Stepwise edits to a minibinder against an archaeal PD-(D/E)XK protein

The target was the PD-(D/E)XK endonuclease-like domain-containing protein from a Thermoprotei archaeon.

Target sequence: MSRRKRRRENSLTSIEIRKILELFQYARYARLRYREKKAFHVTELARSITSPRSHGRANGAEVGRKAHSEIWSLDPYVVLQEDEVALPFPLAAEVRVEDREYIVYGVPDLIKFVRSTPVEVYEFKSYSIADKYSITQTQIYAWLCHKCFNSYPKAFLVLGWNGRKYSRKIEVKYDIKEVEEELKKAVMKILGC

Starting binder sequence: RNPFMIDKVKQFIKLLAKALKKANSEDDKKLVRELFDLLLEVYGLSPEEVKELKKVFDDILNS

All structures and effects described here were predicted by computation, and none was measured.

The first step put glutamine in place of the binder's Met5, which touched target Trp72, and phenylalanine in place of Leu31, which touched target Arg18. Predicted binding was far weaker, and the starting design remained the baseline. No reliable binding arrangement emerged to show which edit was responsible.

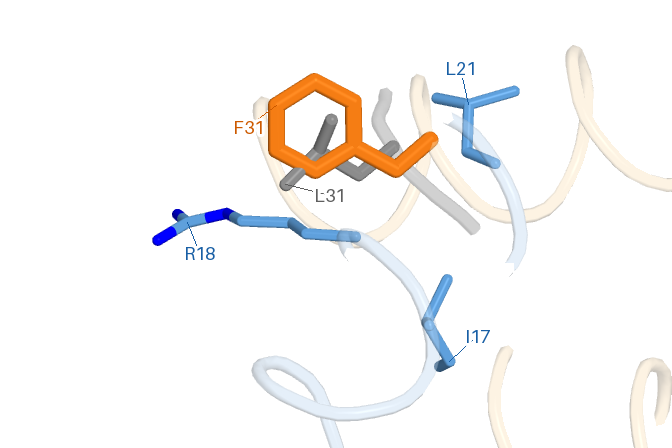
Phenylalanine in place of Leu31 near target Ile17, Arg18 and Leu21, with the old side chain gray, the new one orange and target residues blue. The close-ups each come from a single predicted structure, whose polar contacts are dashed; some don't hold up in repeat predictions, and the text doesn't count them.

The second step put isoleucine in place of Leu35, in the binder's second helix, against target Ile17, Ile20, Leu21 and Phe24. The variant far outperformed the baseline in silico and replaced it. Ile35 kept the same partners, while contacts shifted elsewhere: binder Ala19, Val42 and Tyr43 reached target Leu12, Arg28 and Val107, respectively. Isoleucine branches closer to the backbone, which may have seated the binder better on this hydrophobic helix face.

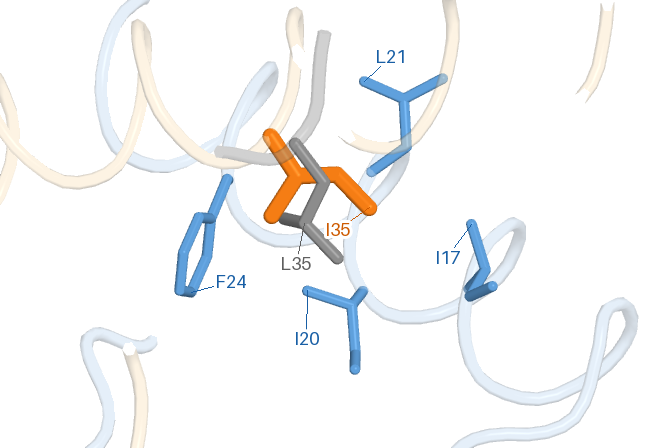
Isoleucine in place of Leu35, with target Ile17, Ile20, Leu21 and Phe24.

The third step put serine in place of Phe4, now against target Leu110, Phe124 and Trp161, and histidine in place of Leu38, against target Phe24, Gln25 and Arg28. The predicted loss was large, and both edits were dropped. The binder could not be placed with confidence, plausibly because two hydrophobic contact points had become polar.

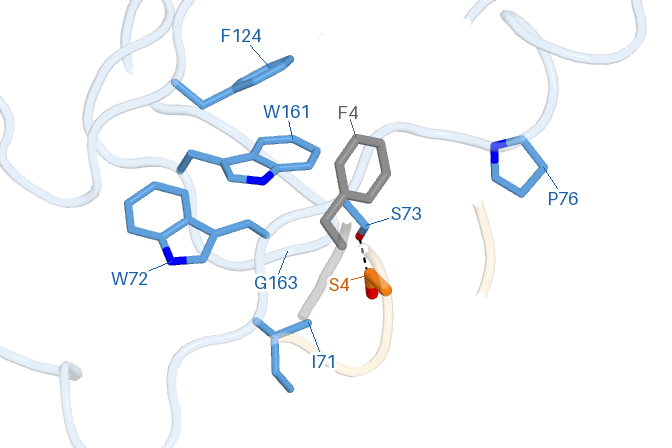
Serine in place of Phe4, near target Trp72, Phe124 and Trp161.

The fourth step combined glutamine in place of Met5, now touching target Pro88, with valine in place of Ile13, which had no consistent target contact. Predicted binding was essentially unchanged, and the baseline stood. Gln5 still touched Pro88, and Val13 stayed off the interface. This pointed to Phe31 as the likelier problem in the first step, although the baselines differed.

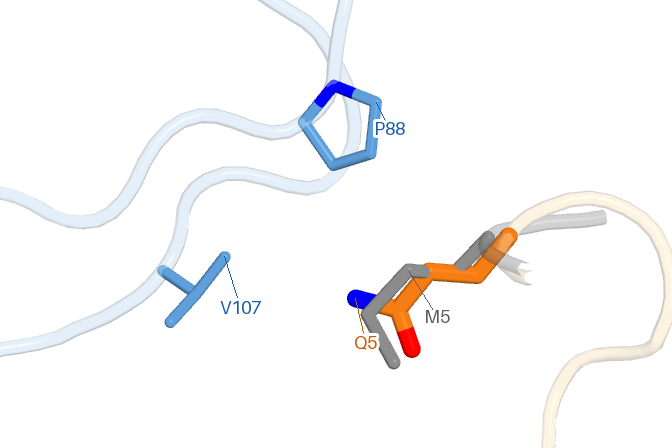
Glutamine in place of Met5, with target Pro88 and Val107.

The fifth step put tyrosine in place of Phe4, beside target Leu110, Phe124 and Trp161, and aspartate in place of Glu41, which formed a salt bridge with target Arg28. The pair was predicted to diminish binding and was discarded. Asp41 preserved the bridge, whereas Tyr4 lay against target Trp161, Asn162 and Gly163, hydrogen-bonding to the Asn162 backbone. That bond may not have repaid the lost hydrophobic packing.

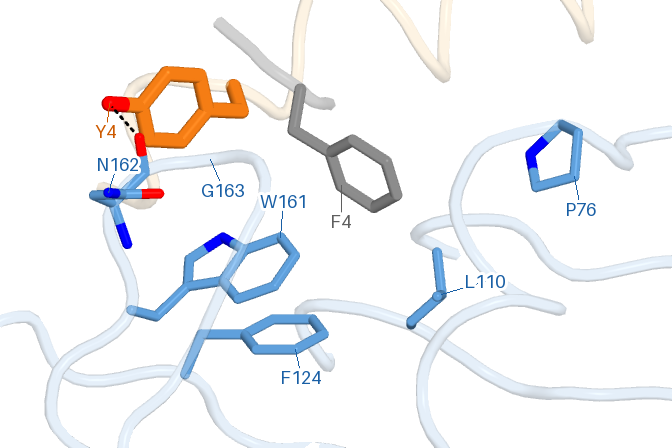
Tyrosine in place of Phe4, near target Phe124, Trp161 and Asn162.

The sixth step put aspartate in place of Phe4, at that same aromatic patch, and serine in place of Ile35, on the target helix spanning Ile17 to Phe24. These edits were predicted to destabilize the complex severely and were not kept. No dependable pose resulted, probably because small polar groups suit such nonpolar surfaces poorly.

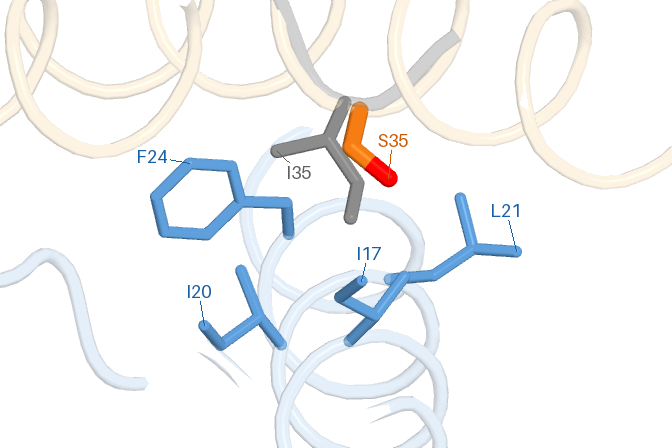
Serine in place of Ile35, laid onto the baseline pose, with target Ile17, Ile20, Leu21 and Phe24.

The seventh step put threonine in place of Ala19, which touched target Leu12, and leucine in place of Val42, which touched target Phe24, Ala27, Arg28 and Pro90. Predicted binding was stronger, and this design became the baseline. Thr19 hydrogen-bonded to the target's Leu12 backbone and reached Ile17, while Leu42 extended to target Arg31. Binder Asp28 also gained a hydrogen bond to target Ser14. The added polar bonds, the fuller packing or both could explain the gain.

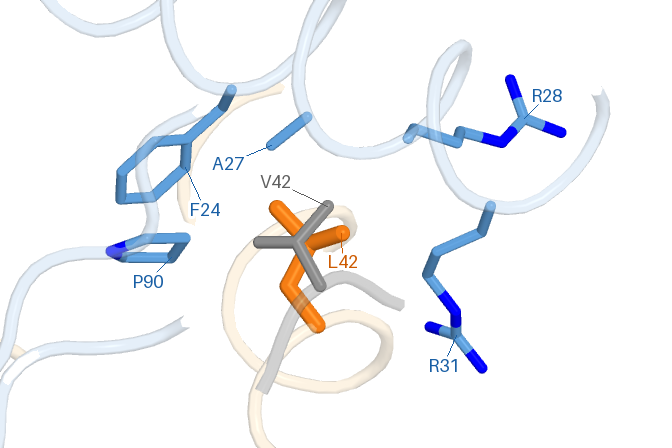
Leucine in place of Val42, with target Phe24, Ala27, Arg28, Arg31 and Pro90.

The eighth step put lysine in place of Leu31, which rested on target Ile17, Arg18 and Leu21. The variant performed about equally in silico and was not adopted. Lys31 still touched Ile17 and Leu21, presumably through its long hydrocarbon stem. Binder Asp28 lost its salt bridge to target Arg18, a loss perhaps offset by new packing elsewhere.

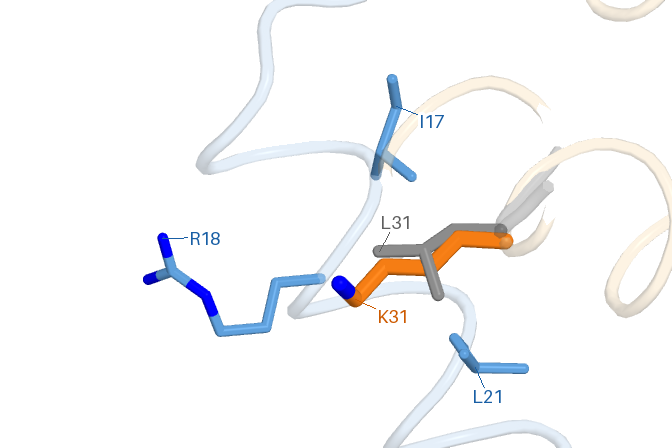
Lysine in place of Leu31, with target Ile17, Arg18 and Leu21.

The ninth step put serine in place of Val32, which touched target Ile17, and phenylalanine in place of Leu42, between the target's Phe24 helix and Pro90 loop. The result was a predicted loss, so the baseline stayed. Ser32 only grazed Ile17. Phe42 kept leucine's partners, but binder Phe12 lost target Phe24 and Phe89, so either edit might have loosened the packing.

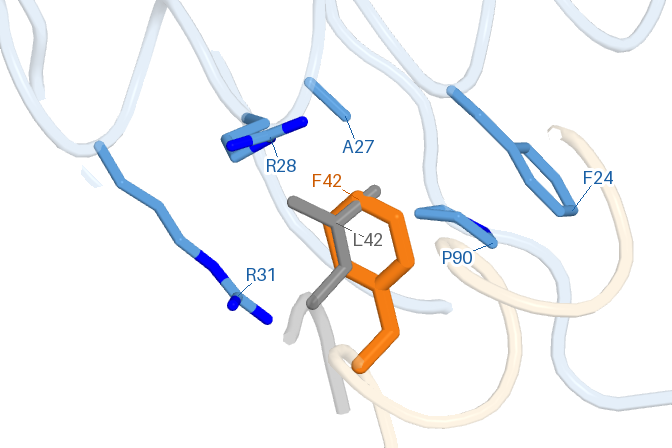
Phenylalanine in place of Leu42, near target Phe24, Arg31 and Pro90.

The tenth step again put phenylalanine in place of Leu42 at that site, now with asparagine in place of Lys18, which touched target Asn10. Predicted binding held level, and neither edit was retained. Asn18 made only marginal contact, Phe42 added a backbone hydrogen bond to target Arg31, and binder Phe12 lost the same partners as before. The previous loss therefore more likely arose from Ser32, although neither step isolated an edit.

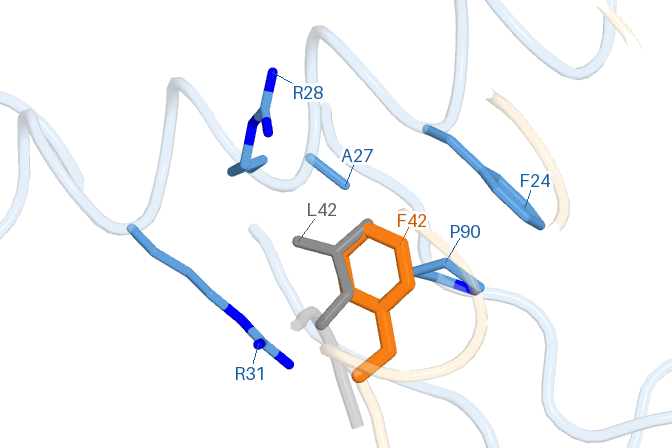
Phenylalanine in place of Leu42, with target Phe24, Ala27, Arg28, Arg31 and Pro90.

The eleventh step put isoleucine in place of Leu39, which just brushed target Phe24. Neither a gain nor a loss was predicted, leaving the baseline unchanged. Ile39 engaged Phe24 more fully, but binder Leu38 lost target Gln25, possibly an even exchange.

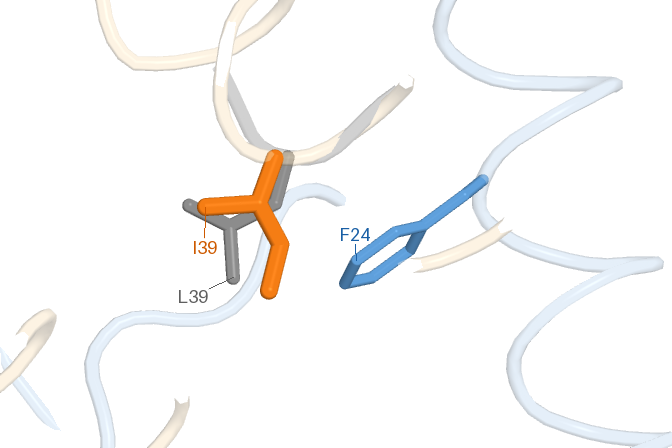
Isoleucine in place of Leu39, with target Phe24.

The twelfth step edited the first helix, with glycine in place of Lys8, against target Pro88 and Leu110, and glutamate in place of Gln11, lightly touching target Ala86 and Leu87. The pair was predicted to boost binding and entered the baseline. Both new residues merely skimmed the target, but binder Asn2 gained a hydrogen bond to target Asp109 and contact with Phe124. Removing lysine's bulk may have let the N-terminus settle, and reduced positive charge may also have suited this basic target.

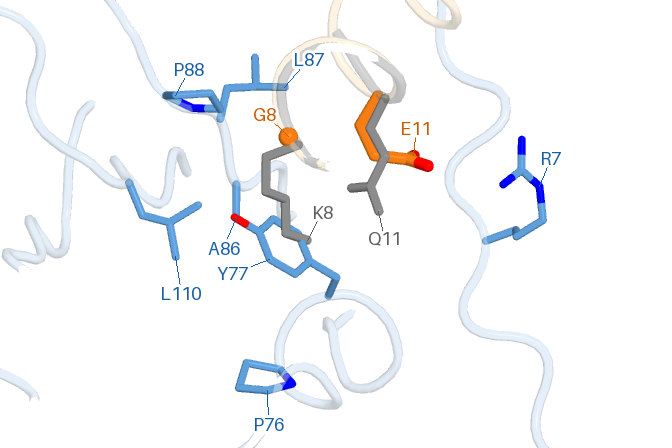
Glycine in place of Lys8 and glutamate in place of Gln11, near target Ala86, Leu87, Pro88 and Leu110.

The thirteenth step put histidine in place of Phe12, among target Ile20, Phe24, Leu87 and Phe89, and glycine in place of Asp28, which bonded to target Ser14 and Arg18. The variant underperformed greatly in silico and was set aside. It yielded no trustworthy pose. Histidine was probably too polar for the pocket, while glycine removed the bonding side chain and may have loosened the helix.

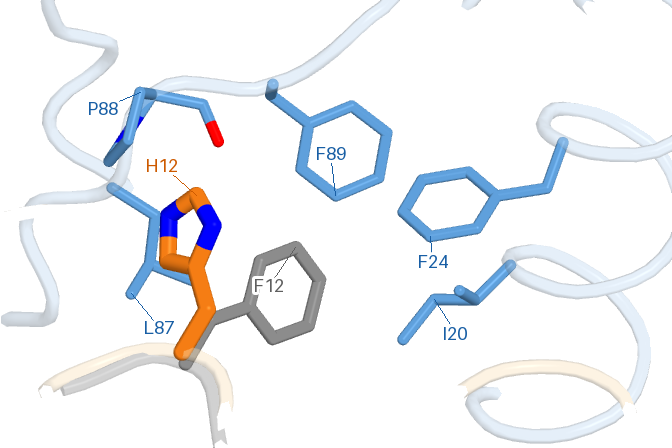
Histidine in place of Phe12, laid onto the baseline pose, near target Ile20, Phe24, Leu87 and Phe89.

The fourteenth step put alanine in place of Phe4, by then against target Leu74, Trp161 and Tyr166, and tyrosine in place of Leu42, against target Phe24, Ala27, Arg28, Arg31 and Pro90. A large predicted loss left the baseline intact. Ala4 touched only target Tyr77, Tyr42 exchanged target Arg28 for Val107, and binder Asn2 lost its hold on target Asp109 and Phe124. Losing the ring at position 4 probably unseated the N-terminus, though tyrosine's bulk may have contributed.

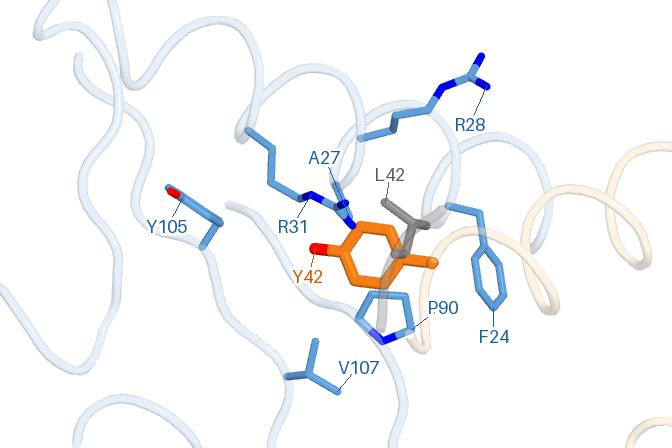
Tyrosine in place of Leu42, near target Phe24, Arg28, Pro90 and Val107.

The fifteenth step put tyrosine in place of both Phe12 and Ile35, which shared target Ile20 and Phe24 as partners. Predicted binding was much weaker, and the edits were rejected. The complex could not be modelled reliably, which suggested that this hydrophobic core could not accommodate the extra bulk or the hydroxyl groups.

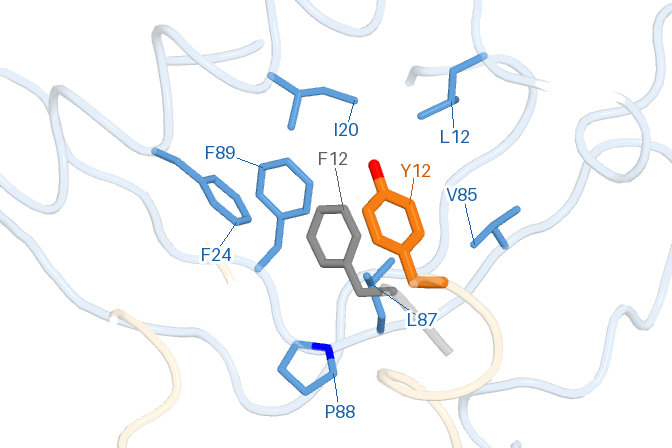
Tyrosine in place of Phe12, near target Ile20, Phe24, Leu87 and Phe89.

The best design came from the twelfth step and carried Gly8, Glu11, Thr19, Ile35 and Leu42. It far outperformed the starting design in silico, with a confidently predicted interface.

Final binder sequence: RNPFMIDGVKEFIKLLAKTLKKANSEDDKKLVREIFDLLLELYGLSPEEVKELKKVFDDILNS

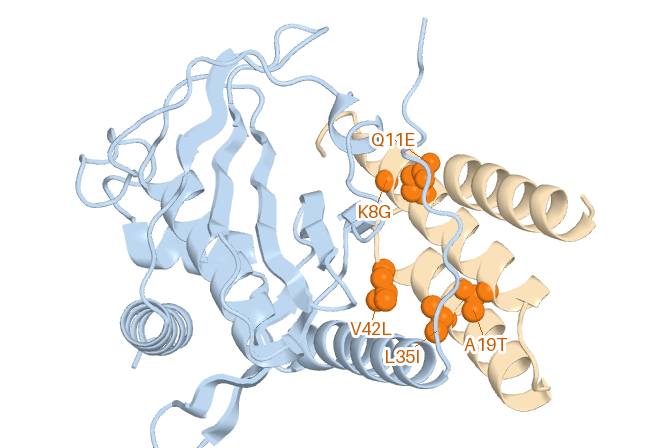
The final complex, with the target pale blue, the binder pale orange and side chains that differ from the start as orange spheres.

Overall, the predictions favored a hydrophobic binder face along the target's Ile17 to Phe24 helix and Leu87 to Pro90 segment. It was built from phenylalanine at 12, isoleucine rather than leucine at 35, leucines at 38 and 42, and probably a nonpolar residue at 32, with a separate phenylalanine at 4 against target Trp161. Around it, the favored design placed hydrogen-bonding side chains at 2, 19 and 43, and acidic ones at 28 and 41 opposite target Arg18 and Arg28. Glycine at 8 and glutamate at 11 were favored as a pair, while positions 5, 13, 31 and 39 tolerated some variation. The predictions argued against replacing Phe4, making the hydrophobic face polar, or crowding it with tyrosine, although each of these warnings rested on paired edits.